Student: What is the target, and where is its site?

Tutor: It is an archaeal protein containing an N-acetyltransferase domain. The site spans several strands, a helix and neighboring loops. All structures and binding outcomes here are computed predictions, not measurements.

Student: The target sequence is: MDIRDAIEDDAERLAALADGPPDVMRNLVHDRTVRVAEEDDSIVGFVSFDAERGTVHVTQLAGSSDACEELLTDPIEFARREHMTVELLLPEDESQVRTAVEAVGFTSTGNGPRFDGQETTRYRLEPERAEH

The starting 72-residue minibinder is: QSELEKIIEKVLDKLIEEAKEYKKENPDDATFKIVLKEFAQKKLHRLAEENGLSKEVAKEAHQAFVKRVFDQ

Predicted structure:
Amino acid sequence: MDIRDAIEDDAERLAALADGPPDVMRNLVHDRTVRVAEEDDSIVGFVSFDAERGTVHVTQLAGSSDACEELLTDPIEFARREHMTVELLLPEDESQVRTAVEAVGFTSTGNGPRFDGQETTRYRLEPERAEH
Amino acid sequence: QSELEKIIEKVLDKLIEEAKEYKKENPDDATFKIVLKEFAQKKLHRLAEENGLSKEVAKEAHQAFVKRVFDQ
Repeated sequence: MDIRDAIEDDAERLAALADGPPDVMRNLVHDRTVRVAEEDDSIVGFVSFDAERGTVHVTQLAGSSDACEELLTDPIEFARREHMTVELLLPEDESQVRTAVEAVGFTSTGNGPRFDGQETTRYRLEPERAEH
Repeated sequence: QSELEKIIEKVLDKLIEEAKEYKKENPDDATFKIVLKEFAQKKLHRLAEENGLSKEVAKEAHQAFVKRVFDQ
């Protein structure tokens, strides 16, 4: 499994993973830092993140639990270097993503906003170097 | 305004209400602004696509979400 930067030509494949329109996914690649996980020329997952005021926000994360664990490396390492926390919101029905998020050391910080009738959970990770 | 556009408006109003309720309960939490904007963008554009509505309708709905939830 190899991690690389997303490119705009990935948009259709990202749309399939995120259950979102290709044009929105194309804009995402432009607007955020997006990494893809690849196996044998297949995109098997992706992560989208951006940093603002001391926090790295993981805005989308998709794939198997193994792919998501690997994909979370870059935003966590960025947060460590920049002395930031990492945060995300997880809808209640994302069990594989939740498994990965908890496995890499995120902890729940309570309920997030309800979104289109679905509950979300807030997750946070404070990298060790952010304490010093 | 079409009956299909009213479907998007109903969903938009629900998303705004849910986001405002969260902000009221968590007044200092600006942390999820980026994430909620992105979730709303995906939802509203997907909804427009599913109902045969233009991207412009979805863009307007998303802009309204951002303004009504996060702007003055």

Binder Asp29 and Lys55 form salt bridges with target Arg122 and Asp23. True or false: a candidate with valine in place of Asp29 and asparagine in place of Lys55 would outperform the start.

Tutor: False, it is predicted to underperform badly. Both bridges disappear, a likely cause, although binder Asp28 picks up target Arg122.

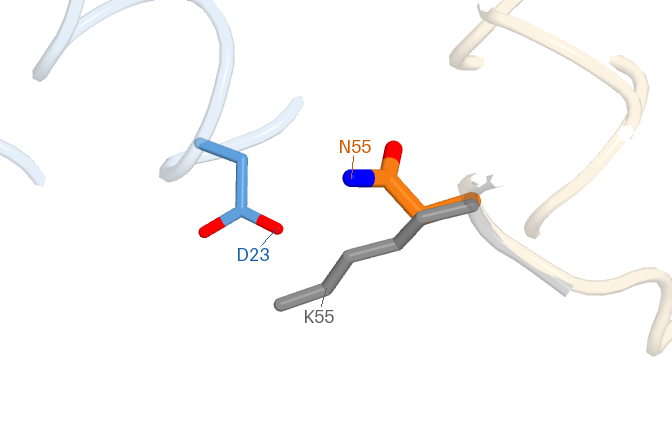
Asparagine (orange) in place of Lys55 (gray), with target Asp23 (blue). These views use one predicted model apiece and draw its polar contacts as dashes; the text follows the consensus of the predictions, so the two can differ.

Student: Binder Glu18 hydrogen-bonds to the backbone of target Asp116 and Gly117; Ile34 touches target Arg32 and His57. Do aspartate in place of Glu18 and glutamine in place of Ile34 strengthen binding?

Tutor: No, predicted binding gets much weaker. Gln34 only grazes the target, and Asp18 keeps just target Arg114, probably being too short for those hydrogen bonds.

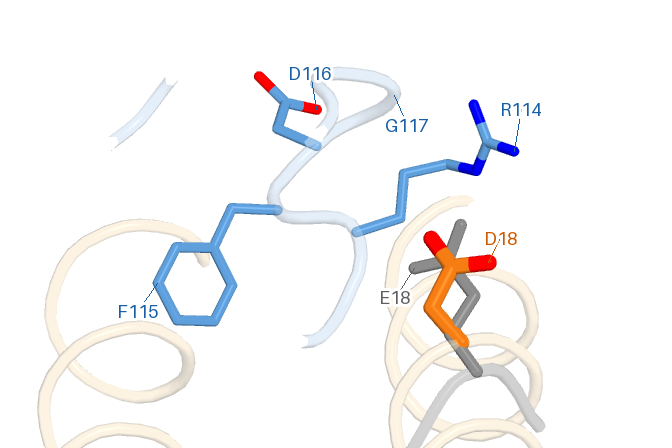
Aspartate in place of Glu18, with target Arg114 through Gly117.

Student: Binder Tyr22 rests against target Gly112 and Pro113, on the loop Glu18 holds. Would binding be better or worse with tyrosine in place of Glu18 and glutamine in place of Tyr22?

Tutor: Much worse, by prediction. Tyr18 retains a backbone bond to target Asp116 only, and Gln22 makes little contact, which plausibly loosens that hold.

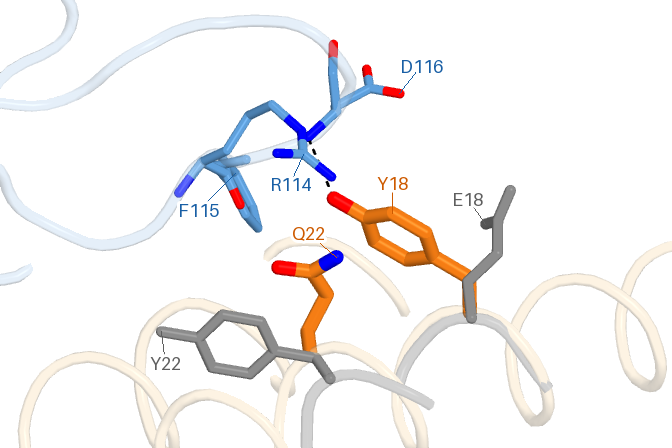
Tyrosine in place of Glu18 and glutamine in place of Tyr22, with target Arg114 through Asp116.

Student: Binder Ala30 and Asp71 lack steady target contacts. Are isoleucine in place of Ala30 and leucine in place of Asp71 neutral?

Tutor: No, the pair is predicted to be beneficial, and this candidate becomes the current lead. Neither new residue steadily touches the target, so contacts don't explain the gain.

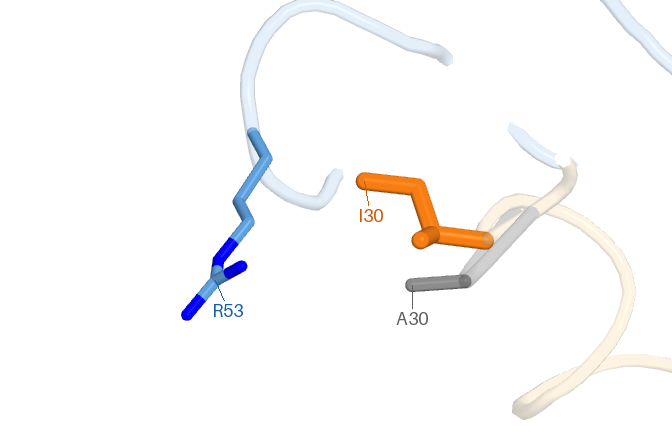
Isoleucine in place of Ala30, with target Arg53.

Student: Binder Arg46 pairs with target Asp19, while Tyr22 meets the target's Pro113 loop. Histidine in place of Tyr22 and serine in place of Arg46: keep, cut, or indifferent?

Tutor: Indifferent; modelled binding is flat, so the lead stands. His22 still touches target Pro113, and Ser46 loses the salt bridge, suggesting it is dispensable.

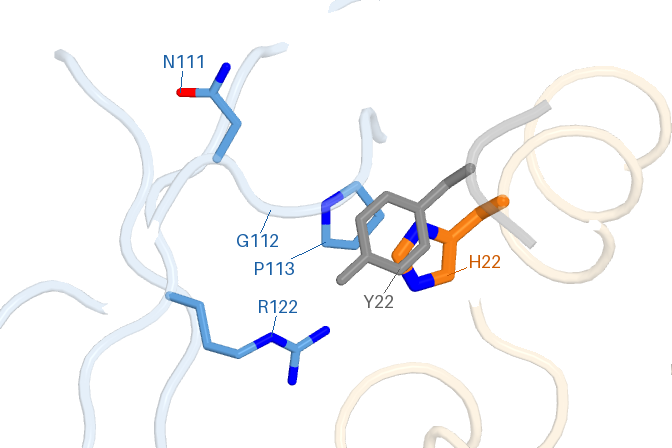
Histidine in place of Tyr22, with target Gly112 and Pro113.

Student: Binder Glu38 bonds with target Arg32 and Thr59; His45 touches target Pro21 and Val24. Do histidine in place of Glu38 and leucine in place of His45 improve or worsen binding?

Tutor: They greatly worsen predicted binding. The binder changes position, with His38 at target Pro91 and Asp93, and Leu45 disengaged. Losing the carboxylate may remove an anchor.

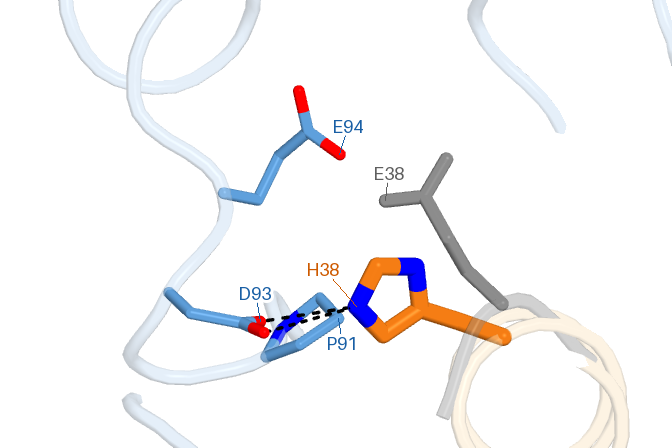
Histidine in place of Glu38, with target Pro91, Asp93 and Glu94.

Student: Binder Leu36 touches target Pro113, on the loop bound by Glu18. True or false: serine in place of Glu18 with isoleucine in place of Leu36 would outperform the current lead.

Tutor: False, it is expected to fall far short. Ile36 meets target Phe115, but Ser18 loses the backbone bonds, probably for lack of reach.

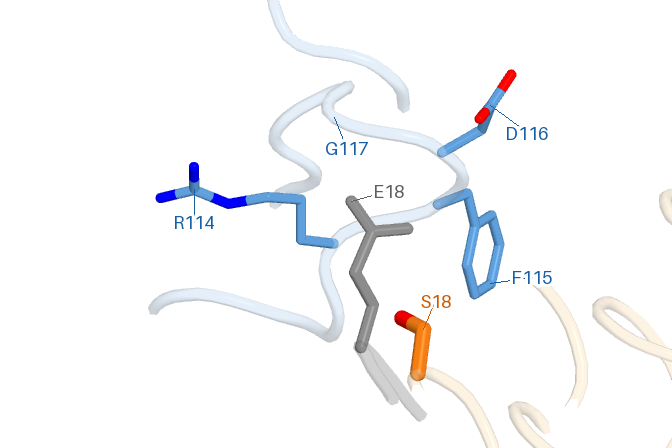
Serine in place of Glu18, with target Arg114 through Gly117.

Student: Binder Asp29 and Lys43 pair with target Arg122 and Asp116. Do asparagine in place of Asp29 and arginine in place of Lys43 strengthen binding?

Tutor: No, computed binding stays about the same. Asn29 hydrogen-bonds to target Arg122 and Arg43 preserves its salt bridge, so both seem adequate substitutes. Neither is retained.

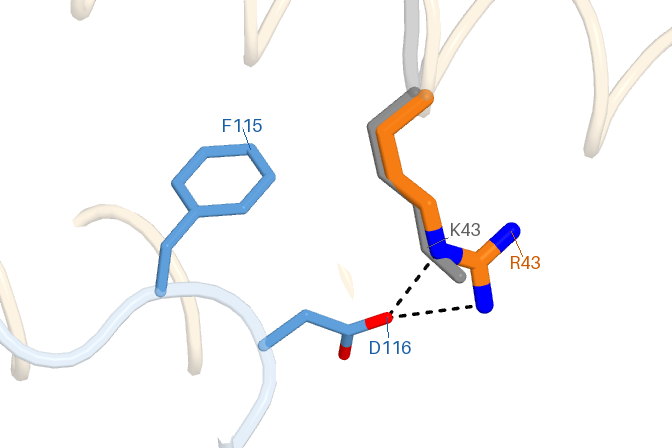
Arginine in place of Lys43, with target Phe115 and Asp116.

Student: In the binder's second helix, Val35 touches target Thr59 and Leu89, and Lys42 hydrogen-bonds to target Ala18 and Gln60. Better or worse with threonine in place of Val35 and isoleucine in place of Lys42?

Tutor: Better, by prediction; both join the current lead. Thr35 keeps the same partners, while Ile42 lightly brushes a patch including target Val24 and Leu28. A nonpolar side chain may be easier to bury there than a charge.

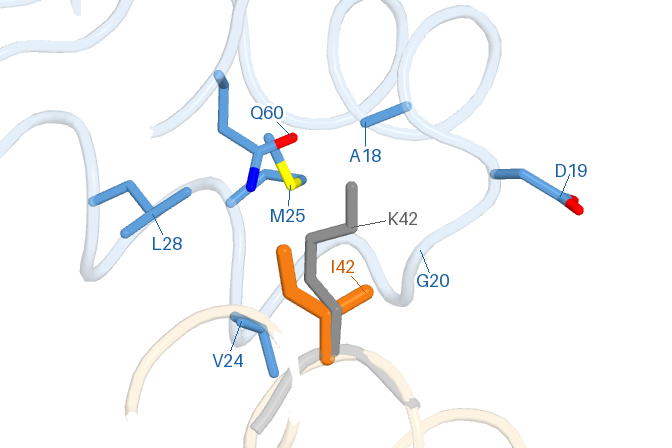
Isoleucine in place of Lys42, with target Val24, Leu28 and Gln60.

Student: Binder Leu36 touches target Pro113 and Phe115; Phe39 touches target Leu89 and Phe115. Are phenylalanine in place of Leu36 and methionine in place of Phe39 neutral?

Tutor: No, they are predicted to be detrimental. Phe36 keeps its partners, but Met39 loses target Leu89. Perhaps the original pair fits this hydrophobic patch better.

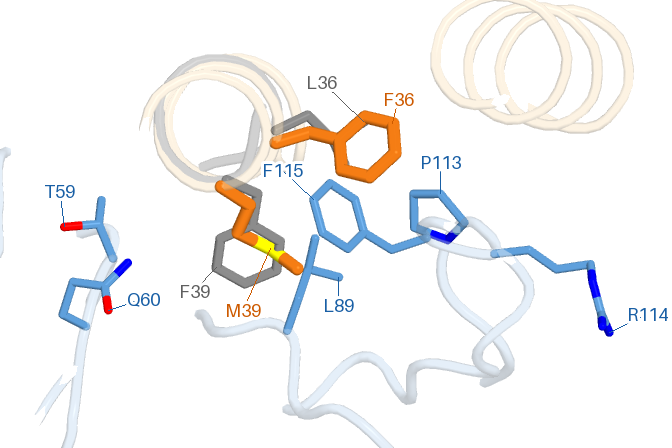
Phenylalanine in place of Leu36 and methionine in place of Phe39, with target Leu89, Pro113 and Phe115.

Student: Binder Ile34 now contacts target Glu52, and Ala40 grazes target Phe115. Your call on tyrosine in place of Ile34 and phenylalanine in place of Ala40?

Tutor: Cut; predicted binding worsens sharply, and no reliable arrangement emerges. The added rings may crowd the interface.

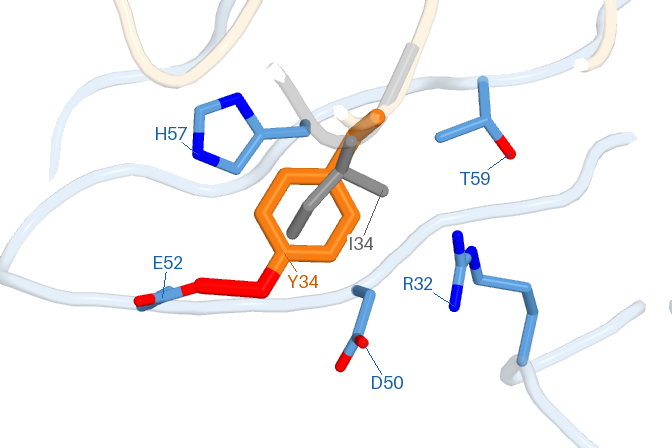
Tyrosine in place of Ile34, with target Arg32, Glu52 and His57.

Student: Binder Glu38 bonds with target Arg32, Thr59 and Gln60, while Ala40 borders target Phe115. Do threonine in place of Glu38 and tryptophan in place of Ala40 improve or worsen binding?

Tutor: They severely worsen modelled binding, leaving the binder's placement uncertain. Lost polar bonds, excess bulk or both could be responsible.

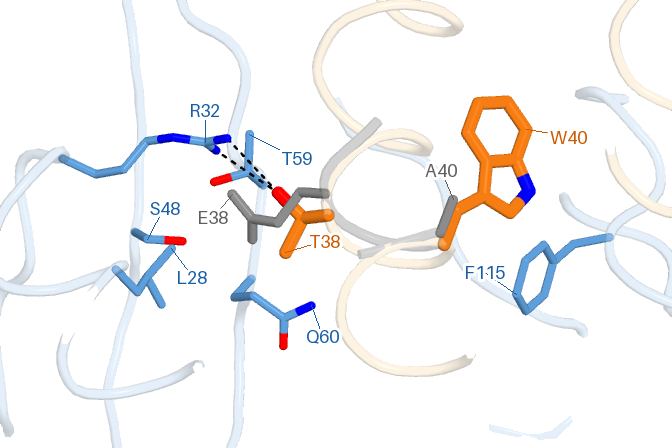
Threonine in place of Glu38 and tryptophan in place of Ala40, with target Arg32, Thr59 and Phe115.

Student: Binder Glu18 and Phe39 both touch target Phe115. True or false: phenylalanine in place of Glu18 with methionine in place of Phe39 would outperform the current lead.

Tutor: False, it is predicted to trail far behind. Both still touch target Phe115, but a phenyl ring cannot replace glutamate's hydrogen bonds, which probably contributes.

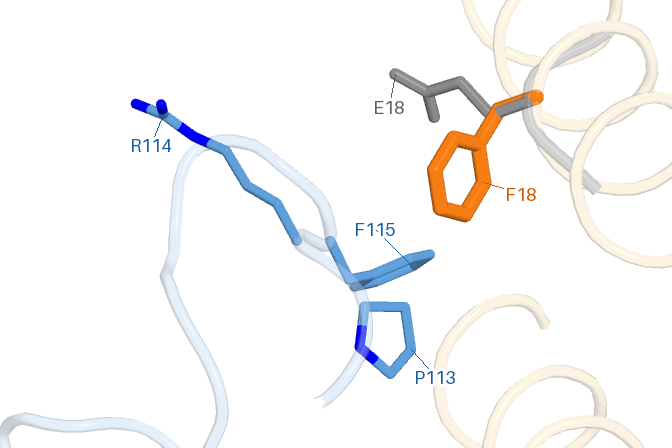
Phenylalanine in place of Glu18, with target Pro113 through Phe115.

Student: Binder Glu18 holds the target's loop backbone, and Glu38 pairs with target Arg32. Do lysine in place of Glu18 and asparagine in place of Glu38 strengthen binding?

Tutor: No, expected binding is far weaker, with no dependable docking. Removing both carboxylates plausibly releases two anchors.

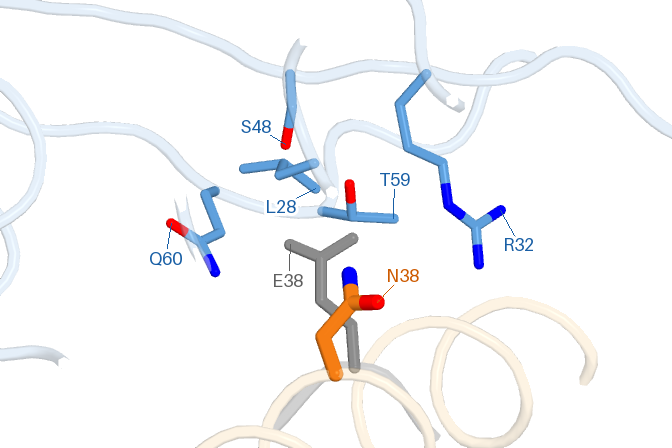
Asparagine in place of Glu38, with target Arg32, Thr59 and Gln60.

Student: Binder Arg46 engages target Asp19 and Pro21; Glu49 skims that proline. Better or worse with valine in place of Arg46 and proline in place of Glu49?

Tutor: Much worse, by prediction. Val46 keeps only target Pro21, and Pro49 has no steady partner. Since serine seems tolerated at 46, helix disruption is a likelier cause than the missing bridge.

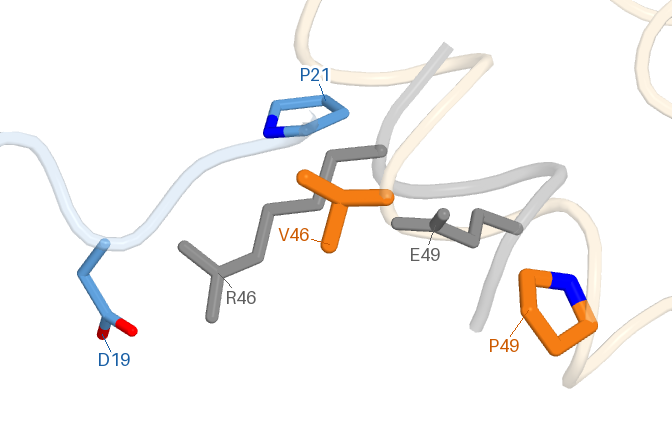
Valine in place of Arg46 and proline in place of Glu49, with target Asp19 and Pro21.

Student: Binder Ile34 and Arg46 contact target Glu52 and Asp19, respectively. Is asparagine in place of each neutral?

Tutor: Yes, it is predicted to be neutral, so the lead stands. Asn34 hydrogen-bonds to target Asp50 and Asn46 to target Asp19's backbone, perhaps offsetting the lost contacts.

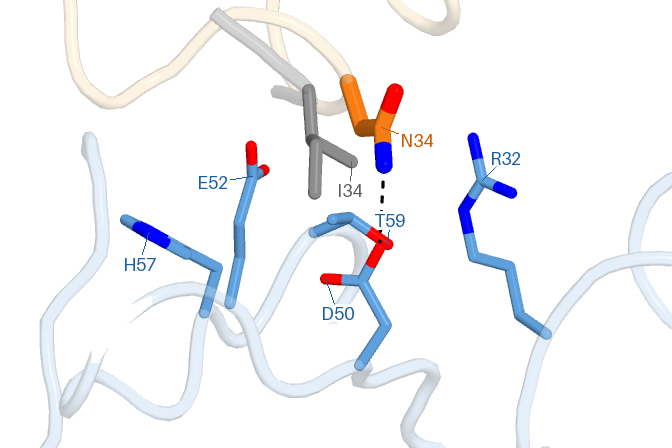
Asparagine in place of Ile34, with target Arg32, Asp50 and Glu52.

Student: Binder Lys14 pairs with target Asp116; Thr35 touches target Thr59 and Leu89. Glutamine in place of Lys14 and valine in place of Thr35: keep, cut, or indifferent?

Tutor: Indifferent; computed binding is flat, and neither mutation is adopted. Gln14 loses the bridge, while Val35 keeps its partners. This hints that Ile42 drives the earlier gain, without isolating it.

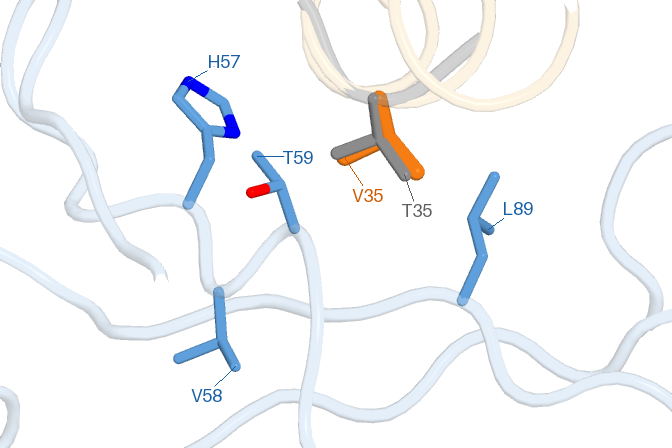
Valine in place of Thr35, with target Thr59 and Leu89.

Student: Binder Ala40 borders target Phe115, and Arg46 bonds with target Asp19. Do glycine in place of Ala40 and proline in place of Arg46 improve or worsen binding?

Tutor: They greatly worsen predicted binding, and the binder cannot be placed reliably. Both residues tend to destabilize helices, a likely explanation.

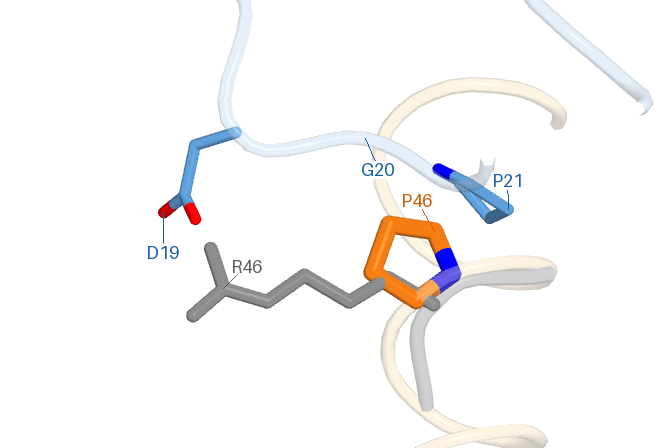
Proline in place of Arg46, overlaid on the earlier pose, with target Asp19 through Pro21.

Student: Which candidate comes out best overall?

Tutor: The predictions favor the one carrying Ile30, Thr35, Ile42 and Leu71: QSELEKIIEKVLDKLIEEAKEYKKENPDDITFKITLKEFAQIKLHRLAEENGLSKEVAKEAHQAFVKRVFLQ

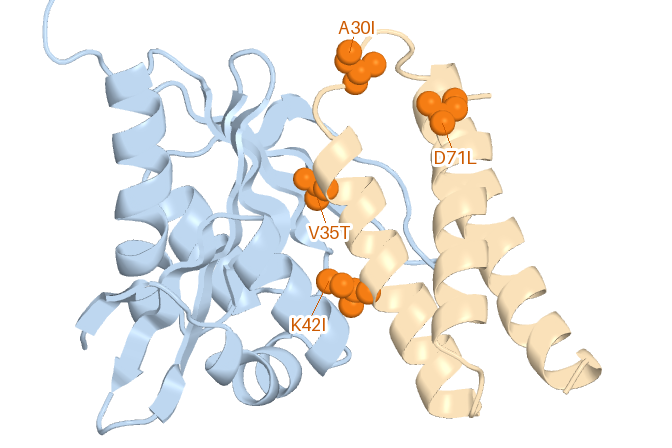
The final complex, with the target pale blue, the binder pale orange and mutated side chains as orange spheres.

Student: What does this target want from a binder?

Tutor: Mutations come in pairs, so individual roles are inferred. The predictions favor two binder glutamates: Glu18, reaching the backbone of target Asp116 and Gly117, and Glu38, engaging target Arg32, Thr59 and Gln60. Every candidate replacing either fares far worse. They also favor hydrophobic binder Leu36 and Phe39 around target Phe115, and probably a nonpolar residue at binder position 42.

Binder positions 14, 34 and 46 appear to accept some uncharged polar residues, 35 takes valine or threonine, and 43 takes lysine or arginine. Avoid bulky rings at 40, proline or glycine within the second helix, and losing the polar contacts at 29 and 55 together.